Q: The surface this binder covers is a stretch of strands and neighboring helices on ferrous iron transport protein A from Eubacteriales.

The target is: MQPLIFLQNGEQGIIRRVGGAADTRRFLANLGFVEQAPVCVISKLNGNMIVNIRDSRVAINEDMAKRILV

The starting minibinder, 81 residues long, is: SNKDWGEITFFFEGMEALRVSSIEKVIKATRKVSKKDGKLVKVILEVKGPKDEKVVDKLMFKVLDALKGEINLAFKLEVVN

Structure prediction before any mutation:
């Protein structure tokens, strides 16, 4: 189990856990970051990430990407 | 440069759409929304200029980097005609 930030471009994972405060978890869930959801890394730069989650292209900052375990 | 992309419409959750044409205006608008409501900002982008996802991704990274440490931010990207 590792933070999403350690996946590289083109790598896939299955979300195992979403950490953080309740507000943060709810926010991430509304974007599709929920347990068992597949995620694919499209692009990374300086810790920030653009991923494909469900059918959406989503960009998240490093702080949020650290809270998502795959 | 702002010539890499046309006008972008930003939809902030719970707020009216915001049209901007420069990266500096995007950063200012996002920071303003974050200060009013606190920590988390969800933004939906509608791009009416260059539709190259790589150009839009570059813009997204610039905004995220400029606001690093200030707010937690996520962009849901939609590219339209």
């Amino acid at each position: 189990m590792q933070p999403l930030i350690f996946l590289q471009n083109g790598e896939q994972g299955i979300i195992r856990r979403v950490g953080g405060a309740a507000d943060t978890r709810r926010f991430l869930a509304n974007l599709g970051f929920v347990e068992q959801a597949p995620v694919c890394v499209i692009s990374k730069l300086n810790g920030n990430m653009i991923v494909n989650i469900r059918d959406s292209r989503v960009a998240i900052n490093e702080d949020m990407a650290k809270r998502i375990l795959v | 440069s702002n010539k890499d992309w046309g006008e972008i419409t930003f939809f902030f959750e719970g707020m009216e759409a915001l049209r901007v044409s420069s990266i500096e205006k995007v950063i200012k608008a996002t920071r303003k929304v974050s200060k009013k409501d606190g920590k988390l900002v969800k933004v939906i982008l509608e791009v009416k200029g260059p539709k190259d996802e790589k150009v839009v991704d570059k813009l997204m990274f610039k905004v995220l980097d400029a606001l690093k440490g200030e707010i937690n931010l996520a962009f849901k990207l939609e590219v339209v005609n």

How do they fit together?

A: Every structure and binding effect here is computed, not measured. The binder's third strand pairs with the target's backbone at Arg57 and Ala59. Its third helix covers the target's strands, while its second strand meets the target's Phe27 and Leu31. Each mutant is built on and compared with the reference, the best design so far.

Q: Before I order valine in place of Leu73 and glutamate in place of Lys76, do they hurt binding?

A: Yes, predicted binding suffers. On the third strand, Val73 gains a backbone hydrogen bond with target Asn61, but Glu76 only grazes target Ser56, where lysine rested. Binder Leu77 also loses its backbone bond to target Arg57, so frayed strand pairing may be the cost.

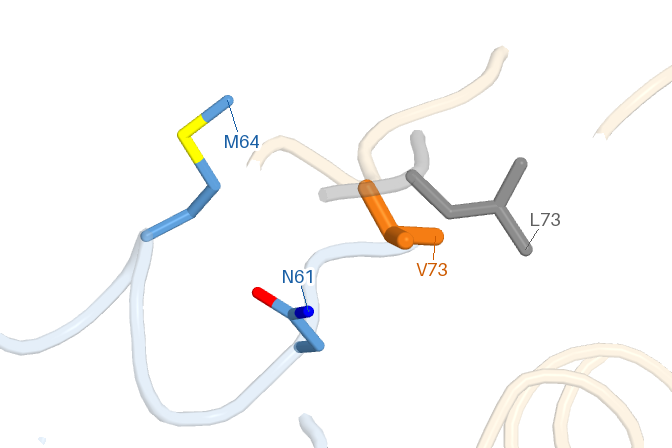
Valine in place of Leu73 near target Asn61 and Met64, with the old side chain gray, the new one orange and target residues blue. Here and below, any dashes link polar atoms that lie close in one sampled model; only those that persist from model to model count as bonds in the text.

Q: What's the outcome of tryptophan in place of Met60 and threonine in place of Asn72?

A: A large predicted reduction. In the reference, Met60 lies against target Ala59, and Asn72 hydrogen-bonds to target Asn61 and Asp63. The mutant cannot be placed reliably, so its contacts are unknown.

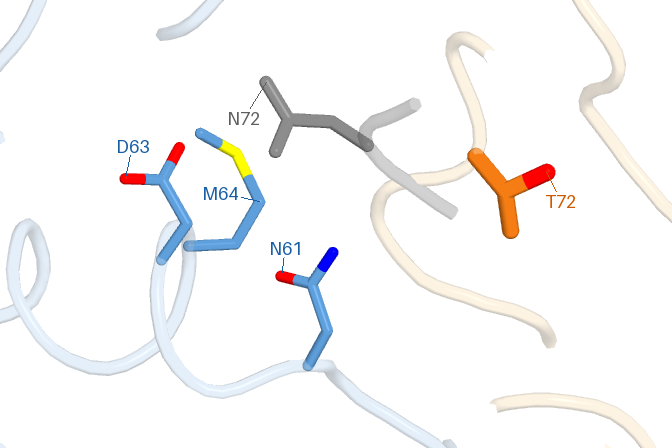
Threonine in place of Asn72, with target Asn61, Asp63 and Met64.

Q: Are tryptophans in place of Lys42 and Asp65 tolerated?

A: No, modelled affinity drops sharply. Lys42 originally leans on target Phe27 and Leu31, while Asp65 is peripheral. The added bulk may fit poorly, but no dependable arrangement emerges to confirm that.

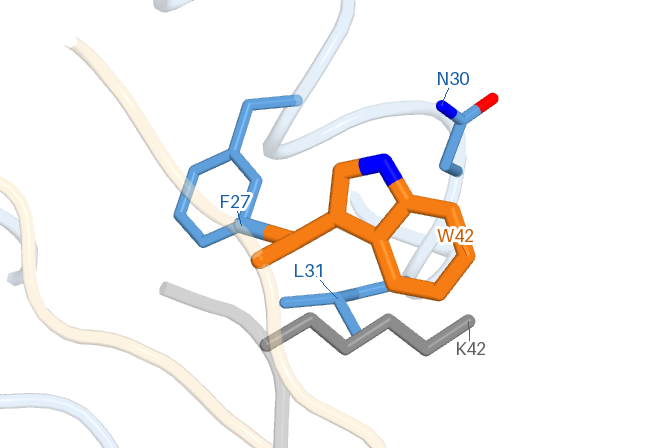
Tryptophan in place of Lys42, with target Phe27, Asn30 and Leu31.

Q: What's the effect of isoleucine in place of Leu40 and aspartate in place of Asn72?

A: Negative, and strongly so in the prediction. Leu40 normally touches target Phe27, and aspartate could repel target Asp63, one of asparagine's partners. With the binder's placement uncertain, that remains a guess.

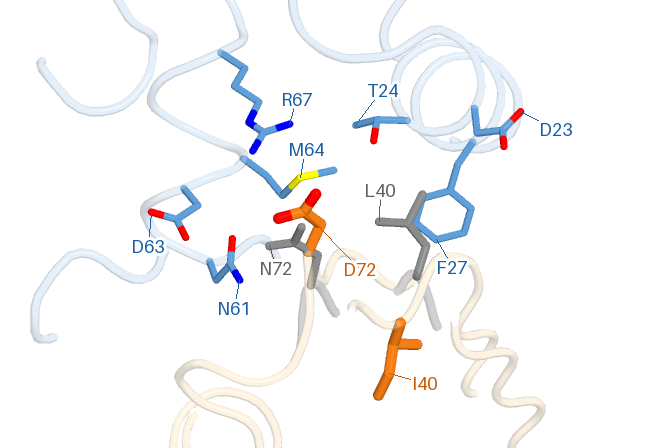
Aspartate in place of Asn72 and isoleucine in place of Leu40, with target residues including Phe27, Asn61 and Asp63.

Q: Would glutamine in place of Asp65 and methionine in place of Leu73 disrupt binding?

A: Yes, binding is predicted to weaken. Gln65 makes no lasting contact. Met73 gains a backbone bond to target Asn61, but binder Ile71 loses its own. The second strand also gives up contacts with target Phe27 and Leu31, which may contribute.

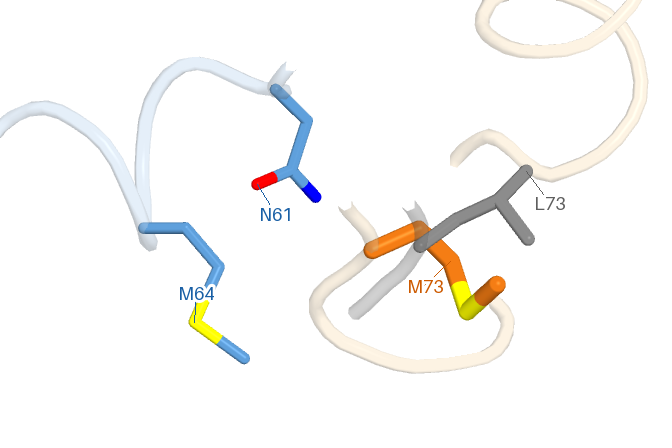
Methionine in place of Leu73, with target Asn61 and Met64.

Q: Before I order proline in place of Ala17 and isoleucine in place of Val26, do they hurt?

A: No, they help predicted binding greatly, and this mutant becomes the reference. Neither position keeps contact with the target, before or after, so their contacts don't explain it. Proline might stiffen its loop, and isoleucine might improve packing around the second helix.

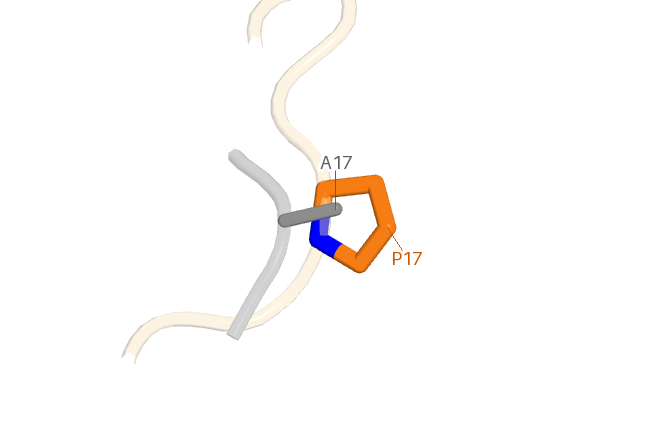
Proline in place of Ala17, with no target residue close enough to draw.

Q: What's the outcome of leucine in place of Glu53 and glutamate in place of Lys76?

A: A predicted improvement, and both mutations join the reference. On the third helix, Leu53 trades a salt bridge with target Arg57 for packing against it. Glu76 settles against target Val58, which lysine only brushed. Closer packing along this strand may help, though neither mutation can take sole credit.

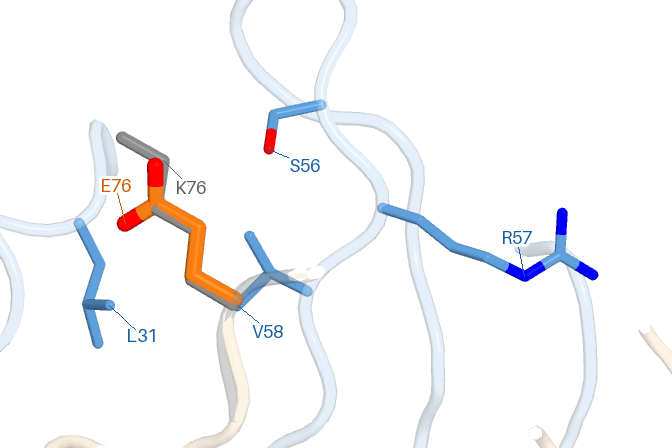
Glutamate in place of Lys76, with target Leu31, Ser56, Arg57 and Val58.

Q: Are tyrosine in place of Phe61 and aspartate in place of Asn72 tolerated?

A: No, computed affinity falls. Tyr61, on the third helix, keeps most of the ring's packing and adds hydrogen bonds to target Ser43, Lys44 and Ile50. Asp72 loses contact with target Met64 and swaps a hydrogen bond to target Asp63 for potentially costly repulsion.

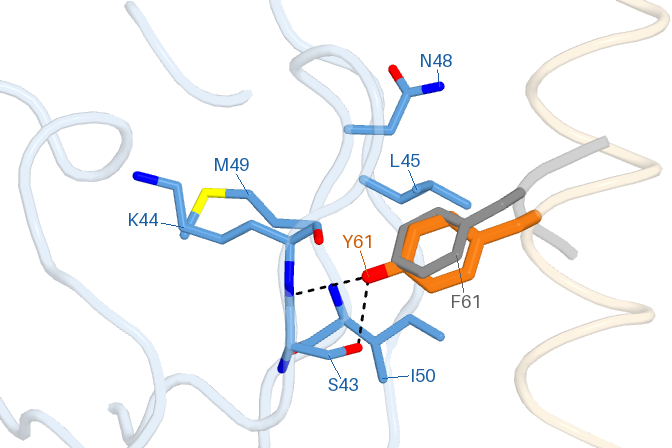
Tyrosine in place of Phe61, with target Ser43, Lys44, Leu45, Asn48, Met49 and Ile50.

Q: What's the effect of tyrosine in place of Leu64 and histidine in place of Ile71?

A: Negative, as modelled. Tyr64 adds a hydrogen bond to target Ala59's backbone, and the loop's His71 bonds through its backbone to target Asn61. However, binder Asn72 loses its bond to that asparagine, so new contacts may come at the expense of existing ones.

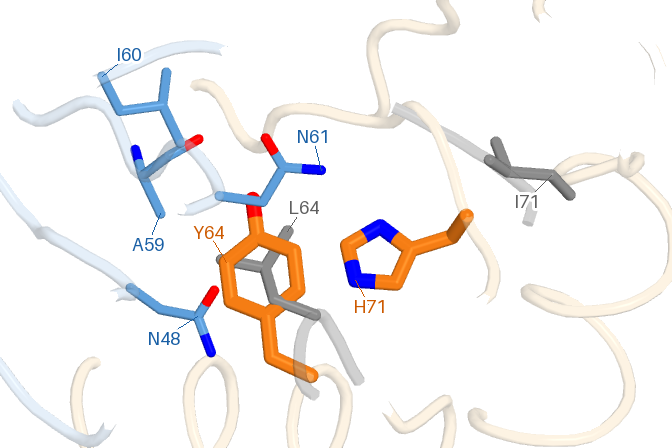
Tyrosine in place of Leu64 and histidine in place of Ile71, with target Asn48, Ala59, Ile60 and Asn61.

Q: Would tyrosine in place of Met60 and methionine in place of Ala74 disrupt binding?

A: Yes, predicted binding is severely disrupted. Tyr60 retains contact with target Ile50 and Ala59, while Met74 reaches beyond target Phe27 and Leu31 to Ile60 and Met64. Binder Phe61 and Leu64 lose some packing, suggesting that the larger side chains crowd the interface.

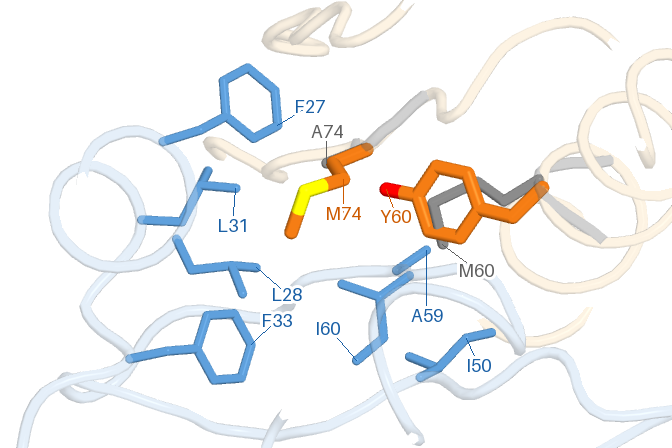
Methionine in place of Ala74 and tyrosine in place of Met60, with target residues including Phe27, Leu31, Ile50 and Ala59.

Q: Before I order aspartate in place of Lys25 and tyrosine in place of Phe61, do they hurt?

A: No, the prediction is essentially neutral, and the reference stays. Position 25 remains off the interface. Tyr61 preserves the ring's packing and again hydrogen-bonds to target Ser43, Lys44 and Ile50, perhaps only repaying the cost of removing its hydroxyl from water.

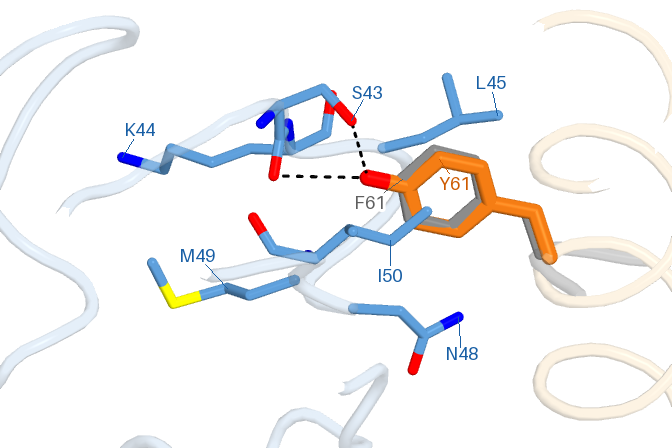
Tyrosine in place of Phe61, with target Ser43, Lys44, Leu45, Asn48, Met49 and Ile50.

Q: What's the outcome of tyrosine in place of Asp37 and glutamate in place of Asp65?

A: No meaningful predicted shift, so neither is kept. Position 37 has no stable target contact either way. The longer Glu65 hydrogen-bonds to target Asn48, which aspartate scarcely reached, but water may compete for such a peripheral bond.

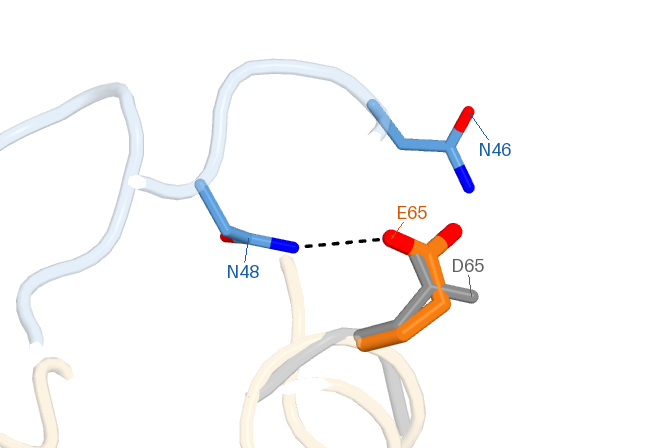
Glutamate in place of Asp65, with target Asn46 and Asn48.

Q: Are asparagine in place of Asp57 and aspartate in place of Asn72 tolerated?

A: Yes, with expected affinity about unchanged, though neither is kept. Asn57 still touches target Ile50 but loses the salt bridge to target Arg57. Asp72 sits near the like-charged target Asp63, yet retains contact with target Asn61 and Met64, which may soften any penalty.

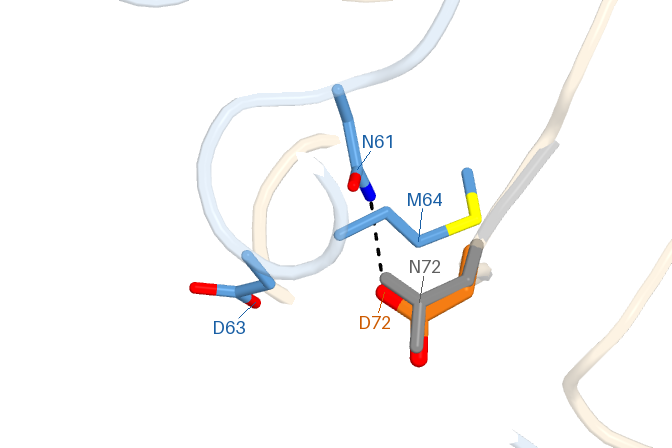
Aspartate in place of Asn72, with target Asn61, Asp63 and Met64.

Q: What's the effect of aspartate in place of Asn72 and lysine in place of Glu76?

A: Negative, by prediction. Lys76 adds contact with target Ser56, but Asp72 faces target Asp63 and leaves target Met64. Binder Lys42 also comes off target Phe27 and Leu31, so a looser hold on the target's helices may be responsible.

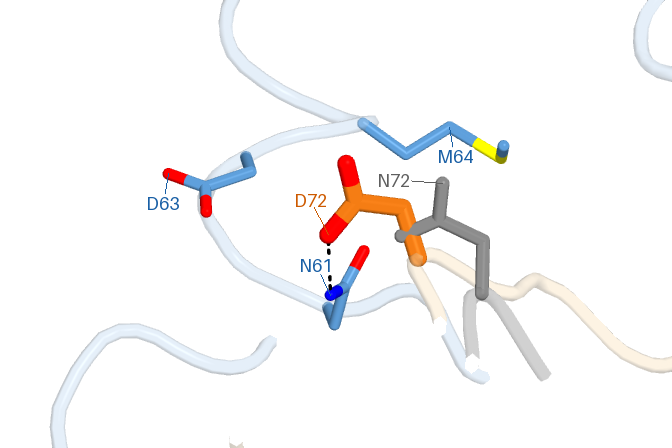
Aspartate in place of Asn72, with target Asn61, Asp63 and Met64.

Q: Would serine in place of Leu64 and leucine in place of Glu76 disrupt binding?

A: No, modelled binding looks undisturbed, and the reference stands. Ser64 gives up packing against target Asn48, Ala59 and Ile60, and Leu76 only skims target Val58. The contacts don't explain why these losses cost so little.

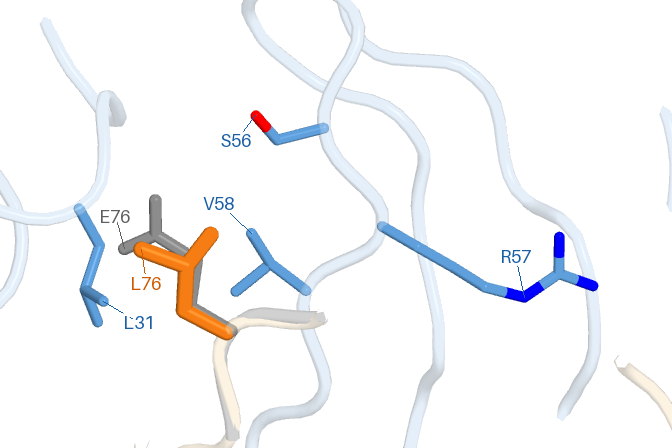
Leucine in place of Glu76, with target Leu31, Ser56, Arg57 and Val58.

Q: Before I order glutamine in place of Leu40 and alanine in place of Leu73, do they hurt?

A: No, they are predicted to be neutral, and neither is kept. Gln40 stays against target Phe27 and adds a hydrogen bond to target Thr24. Position 73 hardly meets the target either way, which may explain its tolerance of alanine.

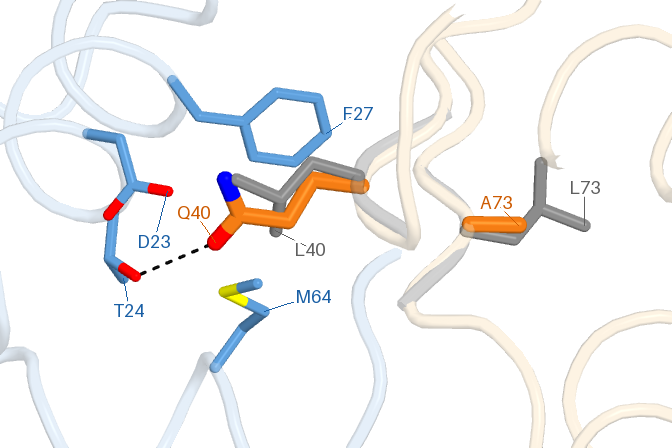
Glutamine in place of Leu40 and alanine in place of Leu73, with target Asp23, Thr24, Phe27 and Met64.

Q: What's the outcome of isoleucine in place of Leu64 and lysine in place of Glu76?

A: No meaningful shift in predicted binding, so the reference holds. Ile64 keeps leucine's contacts and adds target Asn61, while Lys76 keeps target Val58 and adds Ser56. These gains may offset binder Asn72's lost bond to target Asp63.

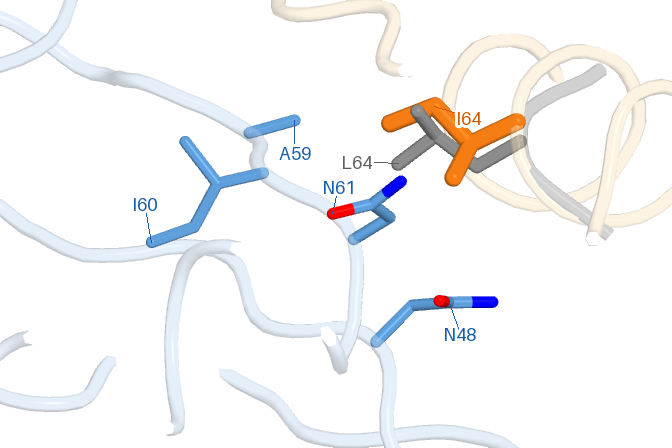
Isoleucine in place of Leu64, with target Asn48, Ala59, Ile60 and Asn61.

Q: Which design comes out best?

A: The one carrying Pro17, Ile26, Leu53 and Glu76. Its predicted binding is far better than the starting design's, and its interface is modelled with confidence.

Its sequence is: SNKDWGEITFFFEGMEPLRVSSIEKIIKATRKVSKKDGKLVKVILEVKGPKDLKVVDKLMFKVLDALKGEINLAFELEVVN

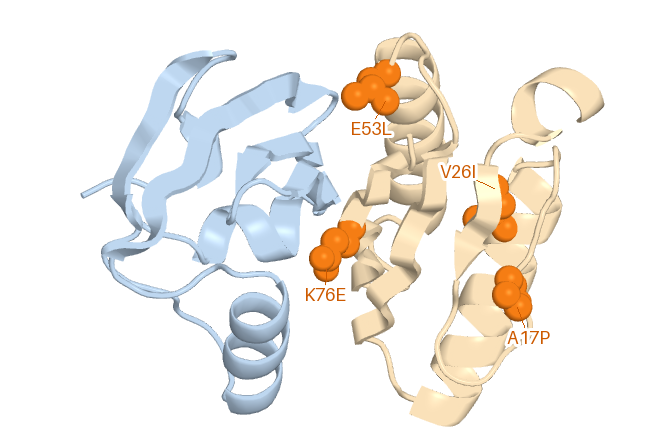
The whole final complex, with the target pale blue, the binder pale orange and side chains that differ from the start as orange spheres.

Q: What does this target want from a binder?

A: The predictions favor a strand whose Phe75 and Leu77 pair with the target's backbone at Ala59 and Arg57. Alongside, they favor a helix with an aromatic ring at 61, flexible Met60 over target Ile50 and Ala59, and Leu53 against target Arg57. Small Ala74 and the long chain of Lys42 cover target Phe27 and Leu31, while neutral Asn72 suits target Asn61 and Asp63. Binder positions 40, 64 and 76 accept some variety, and Pro17 with Ile26 helps from outside the interface.

Because the mutations come in pairs, individual preferences are inferences. Still, the predictions argue against extra bulk at 42, 60 or 74, usually against negative charge at 72, and against counting on added hydrogen bonds alone.